# Reading an Antibody Interface on SepF

The target is the cell division protein SepF, possibly one domain of it.

SepF: MFNKIFSKKKEEEPKIEEFTEVPQEEEGKKVNIMIEKLEGLVDTDPIIKKVKEGNIVLAHIKNLRENNMEELKQSIGKIRTYTANMKGDVVGVGDEWLVVAPPSVEIKRN

The starting binder is an antibody Fv, with heavy chain HC and light chain LC, each numbered sequentially from its first residue.

Starting Fv: VH: EVQLVESGGGLIQPGGSLRLSCVVSGFNIKLYEMSWIRQAPGKGLEWVSVILPFGIDVYADSVKGRFTISRDSSQNTLYLQMNSLRAEDTAVYYCAREQGGLDAWGQGTLVTVSS VL: DIQMTQSPSPLSASVGDRVTITCQASQDIGNLLNWYQQKPGKAPKLLIHDADELHAGVPSRFSGSGSGTDFTFTISSLQPEDIATYYCQQSSLFYTTFGGGTKVEIK

Structure prediction before any mutation:
């Protein structure tokens, strides 16, 4: 019955709303993992923005840790605060990498 | 099962030193922020120190310069080295894990600083 | 330095009562406020994180609300096992600050 094609238009709108749910985004849209450098406070806002946009960010922090521990603390503190406010997550890995995840991504430890 | 077990508390004279240990199981200590919190008898909770990734450690002003937080990831153990102890350091000391708040705590170990 | 002020302290209530505890931060902390329950001789237990997120396994009679500087913790119907001291905690900075605690007692 081809009148059900109009239901397809309605279903497309609800399916678009439904497709903002997990299953269709998994098939048709990838989550980006962005490899970045955190070398100072100036780099924090771009990282936070990318996480707000739904990306996972791996920030290399070794250079900043070795050269300016105080600025590293400030930078991580800012990223941690903004990420927590958006219900995201942050973890340090391998003594050199900060992993920052949006709320749509769960970091499994262990 | 997540477990944290503190030890190393006891009676010590002012000016003395103690090292507290917190052995954890059920998670990798390296992947979490870990804190020490203390509670003087009949008093509220007071944050003491936190250890963060990359060798970052932070201290309450009341203990800065006297206490050192550290961890040994191979033994899954958190430490608090307490030097130059004072009577006001008398408290139950808890270790705690950060995961959306302090979601796991040890049972505490009592430190008494008295002549 | 962020100071946290809890009220009331203490609080007397009967079983079945609605209990409300407030926590005020000296500056805007967004939603980065947690609530803990502590029974005598026991370690604290996380109830609510990020102002209003119920921690896993915590009964639904517990709830939290607020943002910025003013936060509220509610027990919708006080049970005998809820007699404890409750603490708020800000986590907006590296260091953390606890409120002074609210001891909930039976009338």
């Amino acid at each position: 019955m081809f009148n059900k094609i109009f239901s397809k238009k309605k279903e497309e709108e609800p399916k678009i709303e439904e497709f903002t749910e997990v299953p269709q985004e998994e098939e048709g849209k990838k989550v980006n993992i962005m490899i970045e450098k955190l070398e100072g406070l100036v780099d924090t806002d771009p990282i936070i923005k990318k996480v707000k946009e739904g990306n996972i960010v791996l920030a290399h922090i070794k250079n900043l840790r070795e050269n300016n521990m105080e600025e590293l603390k400030q930078s991580i503190g800012k990223i941690r605060t903004y990420t927590a406010n958006m219900k995201g997550d942050v973890v340090g890995v391998g003594d050199e990498w900060l992993v920052v995840a949006p709320p749509s991504v769960e970091i499994k430890r262990n | 099962e997540v477990q944290l077990v503190e030890s190393g508390g006891g009676l010590i004279q002012p000016g003395g030193s103690l090292r507290l240990s917190c052995v954890v199981s059920g998670f990798n200590i390296k992947l979490y922020e870990m804190s020490w919190i203390r509670q003087a008898p009949g008093k509220g909770l007071e944050w003491v120190s936190v250890i963060l990734p990359f060798g970052i450690d932070v201290y309450a002003d009341s203990v800065k310069g006297r206490f050192t937080i550290s961890r040994d990831s191979s033994q899954n153990t958190l430490y608090l080295q307490m030097n130059s102890l004072r009577a006001e350091d008398t408290a139950v000391y808890y270790c705690a894990r950060e995961q959306g708040g302090l979601d796991a705590w040890g049972q505490g170990t009592l430190v008494t600083v008295s002549s | 330095d962020i100071q946290m002020t809890q009220s009331p302290s203490p609080l007397s209530a009967s079983v079945g009562d609605r209990v409300t505890i407030t926590c005020q931060a000296s500056q805007d902390i967004g939603n980065l406020l947690n609530w803990y329950q502590q029974k005598p001789g026991k370690a604290p237990k996380l109830l609510i994180h990020d102002a209003d997120e119920l921690h896993a396994g915590v009964p639904s009679r517990f709830s939290g609300s607020g943002s910025g500087t003013d936060f509220t913790f509610t027990i919708s119907s006080l049970q005998p096992e809820d007699i404890a001291t409750y603490y708020c905690q800000q986590s907006s900075l590296f260091y953390t600050t606890f409120g002074g605690g609210t001891k909930v007692e039976i009338k």

The site combines helix residues such as K73, I76, R80 and N85 with strand residues such as V91, G92, W97 and L98, plus K87 and R109 in loops. It therefore offers both greasy surface and several positive charges. In the starting design, HC F54 packs against I61, I76, W97 and L98, HC E33 forms a salt bridge with R80, and LC E53 forms one with K87.

The structures, and every effect on binding described here, come from computer prediction; none has been measured in a laboratory. Each mutant is compared with the baseline, the best design so far.

## 1. HC L31I with LC N31D

Problem: HC L31, in CDR-H1, packs on SepF V91 and R109, and its backbone hydrogen-bonds to R109. LC N31, in CDR-L1, makes a backbone hydrogen bond to N85. What happens when isoleucine and aspartate replace them?

Solution: The mutant is predicted to weaken binding by a large margin, so the baseline stays as it is. The model settles on no reliable placement for either new residue, so contacts cannot explain the loss or divide it between the two substitutions.

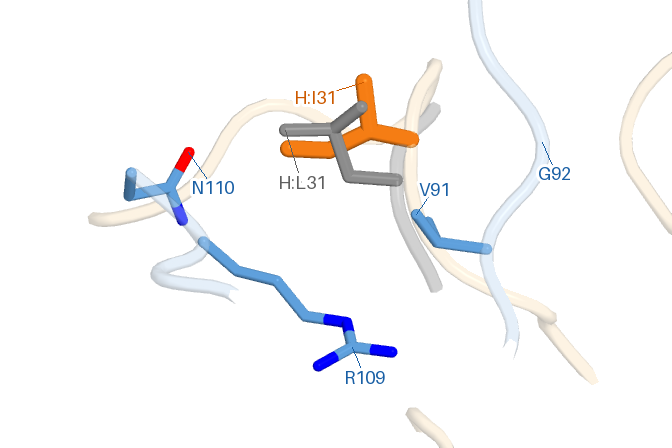
HC L31I near SepF V91, G92, R109 and N110, with the old side chain in gray, the new one in orange and the target's residues in blue. Here and below, any dashes link polar atoms that lie close in one sampled model; the text follows the consensus of the predictions, so the two can differ.

## 2. HC N28L and Y32R with LC N31R

Problem: HC N28 has no steady contact with SepF, while HC Y32 packs on R109. LC N31 again offers its backbone hydrogen bond to N85. How does the trio of leucine, arginine and arginine fare?

Solution: Binding is predicted to weaken, and the baseline is unchanged. HC L28 still finds no steady contact, HC R32 has only a marginal one with R109, and LC R31 lies against K87. Both arginines bring positive charge towards a positive target residue, a plausible source of repulsion, though the three effects cannot be separated.

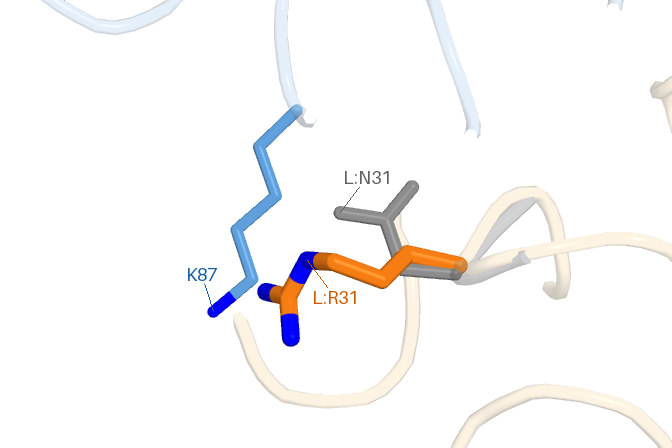
LC N31R near SepF K87, with the old binder laid onto the new pose.

## 3. LC N31H

Problem: The same light-chain position, with its backbone hydrogen bond to SepF N85, now receives histidine, and nothing else changes. Does a ring suit this spot?

Solution: This substitution is predicted to strengthen binding, and LC H31 joins the baseline. The contacts explain little: H31 touches N85 only lightly in this model, while LC F94 newly packs on R80. The gain belongs to the histidine, but its cause stays open.

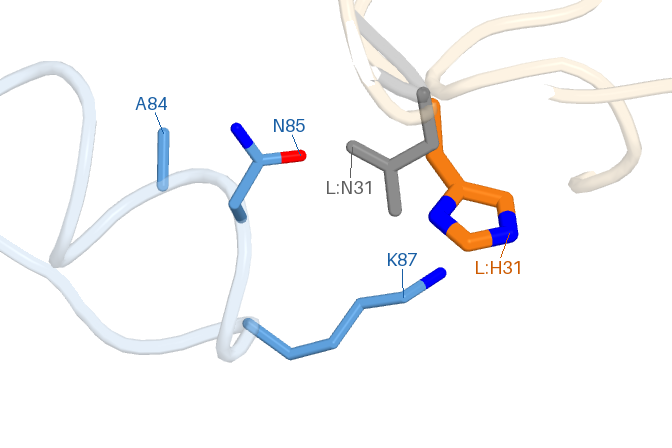
LC N31H near SepF A84, N85 and K87.

## 4. HC E33A with LC D52W

Problem: HC E33, in CDR-H1, packs on SepF R80 and forms a salt bridge with it. LC D52, in CDR-L2, has a slight contact with K87. What follows when alanine and tryptophan take their places?

Solution: The mutant is predicted to impair binding, leaving the baseline as it was. HC A33 has no steady contact, whereas LC W52 packs on K87. HC E98 picks up a salt bridge with R80, yet this does not rescue the design. Losing the negative charge at HC 33 probably contributes, but LC D52W may too.

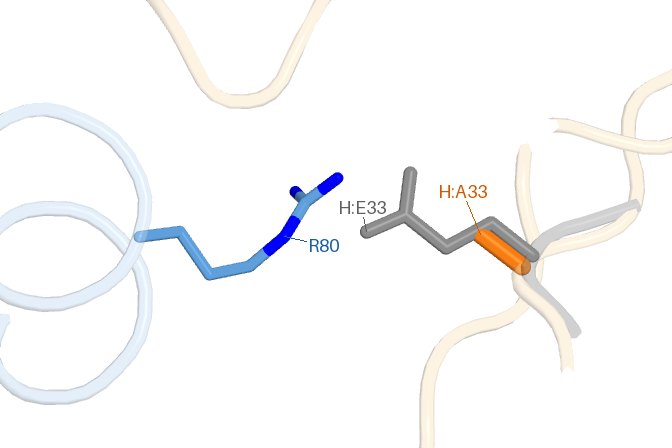
HC E33A near SepF R80.

## 5. HC E33Q with HC Q99N

Problem: HC E33 still holds its salt bridge with SepF R80, and HC Q99, in CDR-H3, has no steady contact. Can glutamine, similar in size to glutamate but uncharged, stand in at 33 while asparagine replaces Q99?

Solution: Binding is predicted to weaken greatly, and neither change is kept. The new residues have no dependable modelled position, so their contacts cannot be read. Neutral glutamine cannot form a salt bridge with R80, which may be part of the problem; the share due to Q99N is unknown.

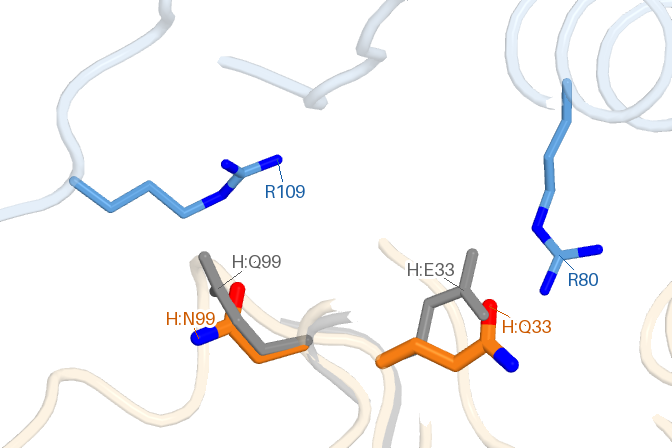
HC E33Q and Q99N near SepF R80 and R109, with the mutant laid onto the earlier design's pose.

## 6. LC L32F with LC S92R

Problem: LC L32, in CDR-L1, packs on SepF A84 and N85. LC S92, in CDR-L3, makes a backbone hydrogen bond to T81. What do a phenylalanine and an arginine do here?

Solution: This pair is predicted to impair binding severely, and the baseline stands. LC F32 keeps the packing on A84 and N85, but LC R92 loses the hydrogen bond and only grazes T81. LC F94 also stops packing on K73. The bulk of arginine may disturb the loop, although the pair alone cannot show which substitution matters more.

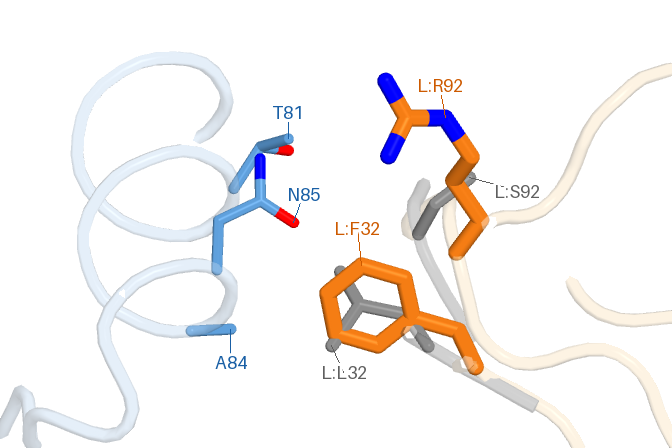
LC L32F and S92R near SepF T81, A84 and N85.

## 7. HC P53M with LC S91G and S92A

Problem: HC P53, in CDR-H2, packs on SepF G92. LC S91 has no steady contact, and LC S92 makes its backbone hydrogen bond to T81. What becomes of the interface with methionine, glycine and alanine?

Solution: The mutant is predicted to improve binding, and all three substitutions enter the baseline. HC M53 now packs on I76, V90, G92 and L98, while LC A92 keeps the hydrogen bond to T81 and LC G91 makes only slight contact with R80. Methionine's longer, greasy side chain likely helps, but the three changes arrive together.

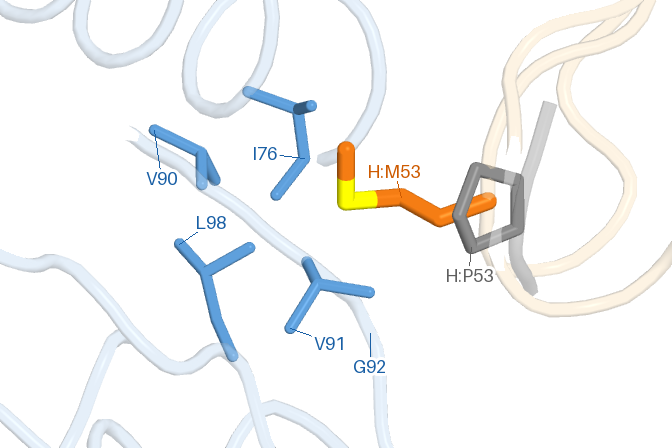
HC P53M near SepF I76, V90, V91, G92 and L98.

## 8. HC F54N

Problem: HC F54, in CDR-H2, packs on SepF I61, I76, G92, D95, W97 and L98. What if this aromatic residue becomes a small, polar asparagine?

Solution: Binding is predicted to weaken by a wide margin, so phenylalanine stays. The whole pose shifts. HC N54 is left with a backbone hydrogen bond to R65, and the salt bridge between HC K30 and D95 disappears. A polar side chain is a poor substitute for an aromatic one against such greasy neighbours, the likely reason for the loss.

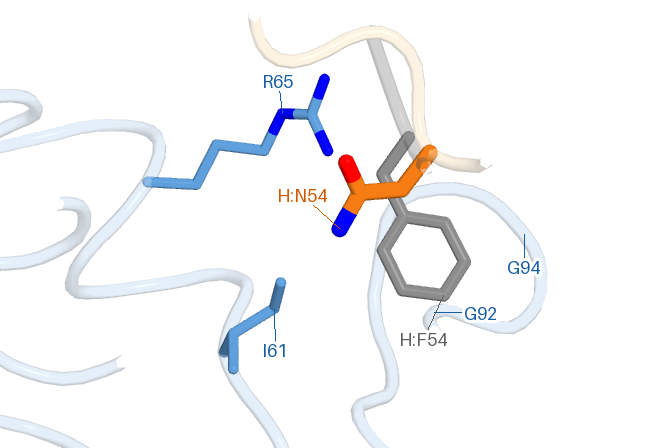
HC F54N near SepF I61, R65, G92 and G94, with the old binder laid onto the new pose.

## 9. HC L31G with LC H31N and F94L

Problem: HC L31 packs on SepF V91 and R109. LC H31 now packs on N85 and K87 and hydrogen-bonds to N85 through both backbone and side chain. LC F94 packs on K73, I76 and G77. How much survives with glycine, asparagine and leucine?

Solution: The trio is predicted to impair binding, and the baseline holds. HC G31 and LC N31 keep only their backbone hydrogen bonds, to R109 and N85, while LC L94 packs on K73, G77 and R80. Lost side-chain contact at the two 31 positions is a reasonable suspect, with no way to apportion blame.

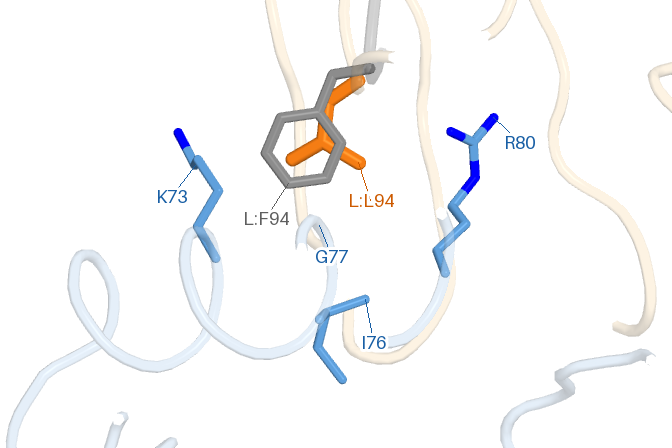
LC F94L near SepF K73, I76, G77 and R80.

## 10. LC H31N with LC E53D and A92V

Problem: LC H31 has the same contacts with SepF N85 and K87 as before. LC E53, in CDR-L2, forms a salt bridge with K87, and LC A92 a backbone hydrogen bond to T81. What do asparagine, aspartate and valine change?

Solution: Predicted binding is weaker, and none of the three is adopted. LC D53 retains its salt bridge and LC N31 its backbone hydrogen bond, but LC V92 loses the one to T81 and touches T81 and R80 only faintly. Valine's extra bulk may be unwelcome, as arginine's may have been at this position.

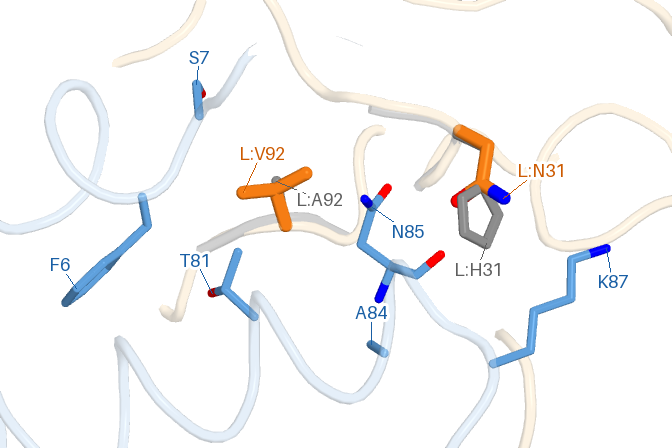
LC H31N and A92V near SepF T81, A84, N85 and K87, with the old binder laid onto the new pose.

## 11. LC E53D

Problem: LC E53 and its salt bridge with SepF K87 are now tested alone. Does shortening the acid by one carbon matter?

Solution: Predicted binding is essentially unchanged, and the baseline keeps glutamate. LC D53 still forms the salt bridge, and both side chains carry the same negative charge, which probably explains the tie. The previous mutant's loss therefore more likely lies with its other substitutions.

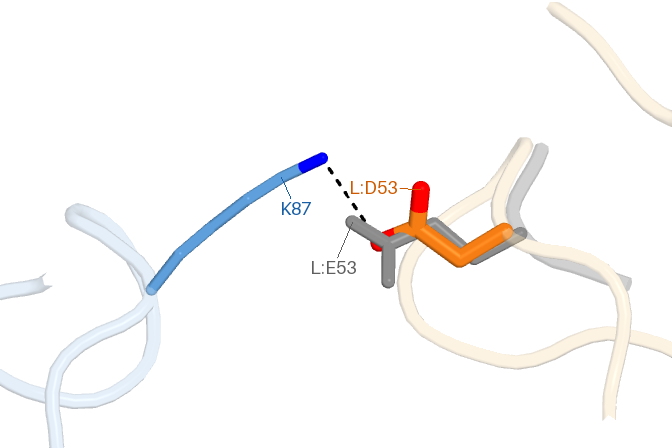
LC E53D near SepF K87.

## 12. HC G55M with HC V58Q

Problem: HC G55 and V58, both in CDR-H2, have only slight contacts, with SepF M69 and K73 respectively. Do the larger methionine and glutamine find more to hold?

Solution: The mutant is predicted to bind about as well as the baseline, which is retained. HC M55 has no steady contact, but HC Q58 packs on K73. HC I56 gains packing on L72, while LC L93 loses its backbone hydrogen bond to R80. These gains and losses may simply offset each other.

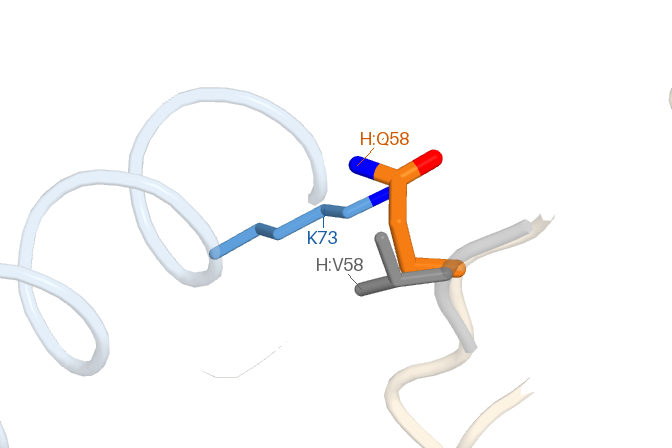
HC V58Q near SepF K73.

## 13. LC L32F

Problem: LC L32, packed on SepF A84 and N85, is replaced by phenylalanine, this time alone. Is the larger ring tolerated?

Solution: The substitution is predicted to weaken binding, so leucine remains. LC F32 still packs on A84 and N85, but the surroundings suffer: LC H31 and A92 lose their backbone hydrogen bonds to N85 and T81, and HC E33 no longer packs on R80. The ring's extra size may be what disturbs them.

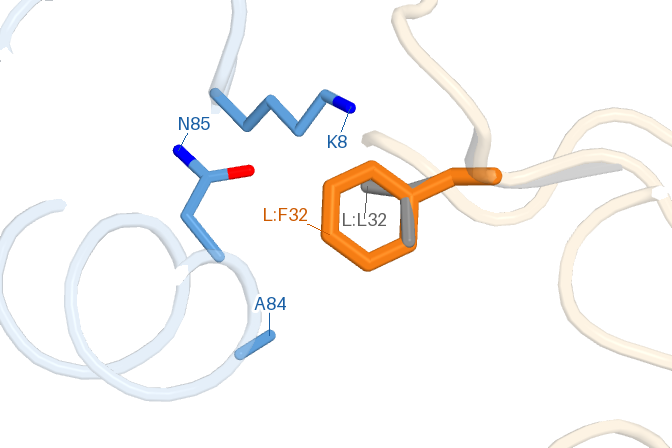
LC L32F near SepF K8, A84 and N85, with the old binder laid onto the new pose.

## 14. HC V58D with LC H55Q

Problem: HC V58 barely reaches SepF K73, and LC H55, in CDR-L2, has no steady contact. What do aspartate and glutamine bring?

Solution: Binding is predicted to strengthen, and both substitutions join the baseline. HC D58 packs on K73 and forms a salt bridge with it, whereas LC Q55 still has no steady contact. Opposite charges at HC 58 and K73 are the likely reason, though LC H55Q is not tested separately.

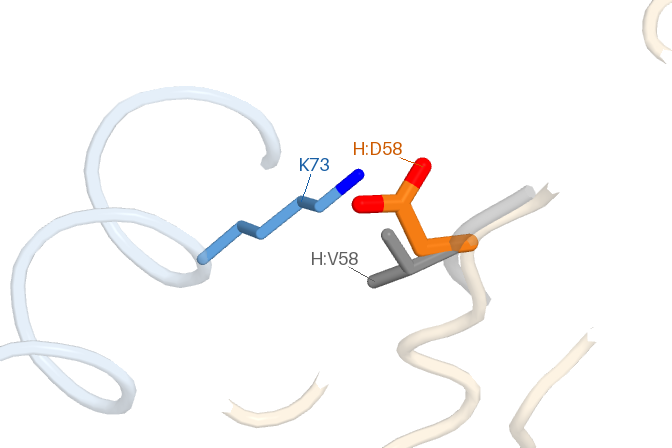
HC V58D near SepF K73.

## 15. HC D57T with LC H31I

Problem: HC D57, in CDR-H2, makes a backbone hydrogen bond to SepF K73, and LC H31 makes one to N85. Does the interface notice threonine and isoleucine?

Solution: Predicted binding stays level, and the baseline is not altered. HC T57 and LC I31 both preserve their backbone hydrogen bonds, and I31 also packs on N85 and K87. Because a backbone bond does not directly require a particular side chain, such tolerance is plausible.

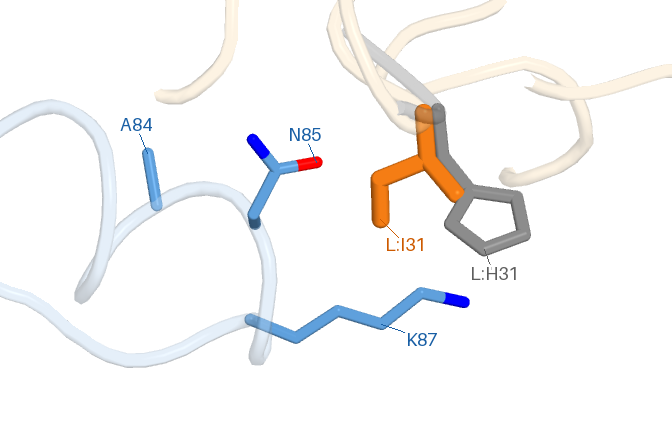
LC H31I near SepF A84, N85 and K87.

## The resulting design

The best design is the mutant from problem 14. It carries HC P53M and V58D with LC N31H, S91G, S92A and H55Q, and is predicted to bind far more strongly than the starting Fv.

Best Fv: VH: EVQLVESGGGLIQPGGSLRLSCVVSGFNIKLYEMSWIRQAPGKGLEWVSVILMFGIDDYADSVKGRFTISRDSSQNTLYLQMNSLRAEDTAVYYCAREQGGLDAWGQGTLVTVSS VL: DIQMTQSPSPLSASVGDRVTITCQASQDIGHLLNWYQQKPGKAPKLLIHDADELQAGVPSRFSGSGSGTDFTFTISSLQPEDIATYYCQQGALFYTTFGGGTKVEIK

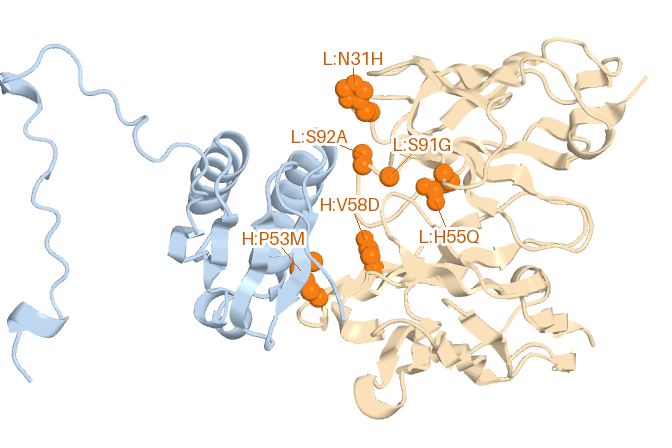
The whole final complex, with SepF in pale blue, the binder in pale orange and the side chains that differ from the start as orange spheres.

## What this target wants from a binder

The predictions favor a greasy centre on CDR-H2. HC 54 needs a large aromatic side chain against I61, I76, W97 and L98; asparagine there, tested alone, costs a great deal. Methionine at HC 53 appears to extend this patch, although it arrived with two other changes.

Around that centre, they favor negative charge facing SepF's positive residues: glutamate at HC 33 for R80, aspartate at HC 58 for K73, and either acid at LC 53 for K87. Only the LC 53 result comes from a substitution tested alone. Arginine at HC 32 or LC 31, near R109 and K87, appears only in a weaker mutant and is best avoided.

Fit matters too. Leucine at LC 32 is favored over phenylalanine. LC 92 seems to want a small residue, serine or alanine, that leaves the backbone hydrogen bond to T81 intact; valine and arginine both lose it, in mutants with other changes. At LC 31, histidine beats asparagine, and isoleucine looks acceptable. Leucine at HC 31 and phenylalanine at LC 94 are safest kept, since their replacements occur only in weaker combinations.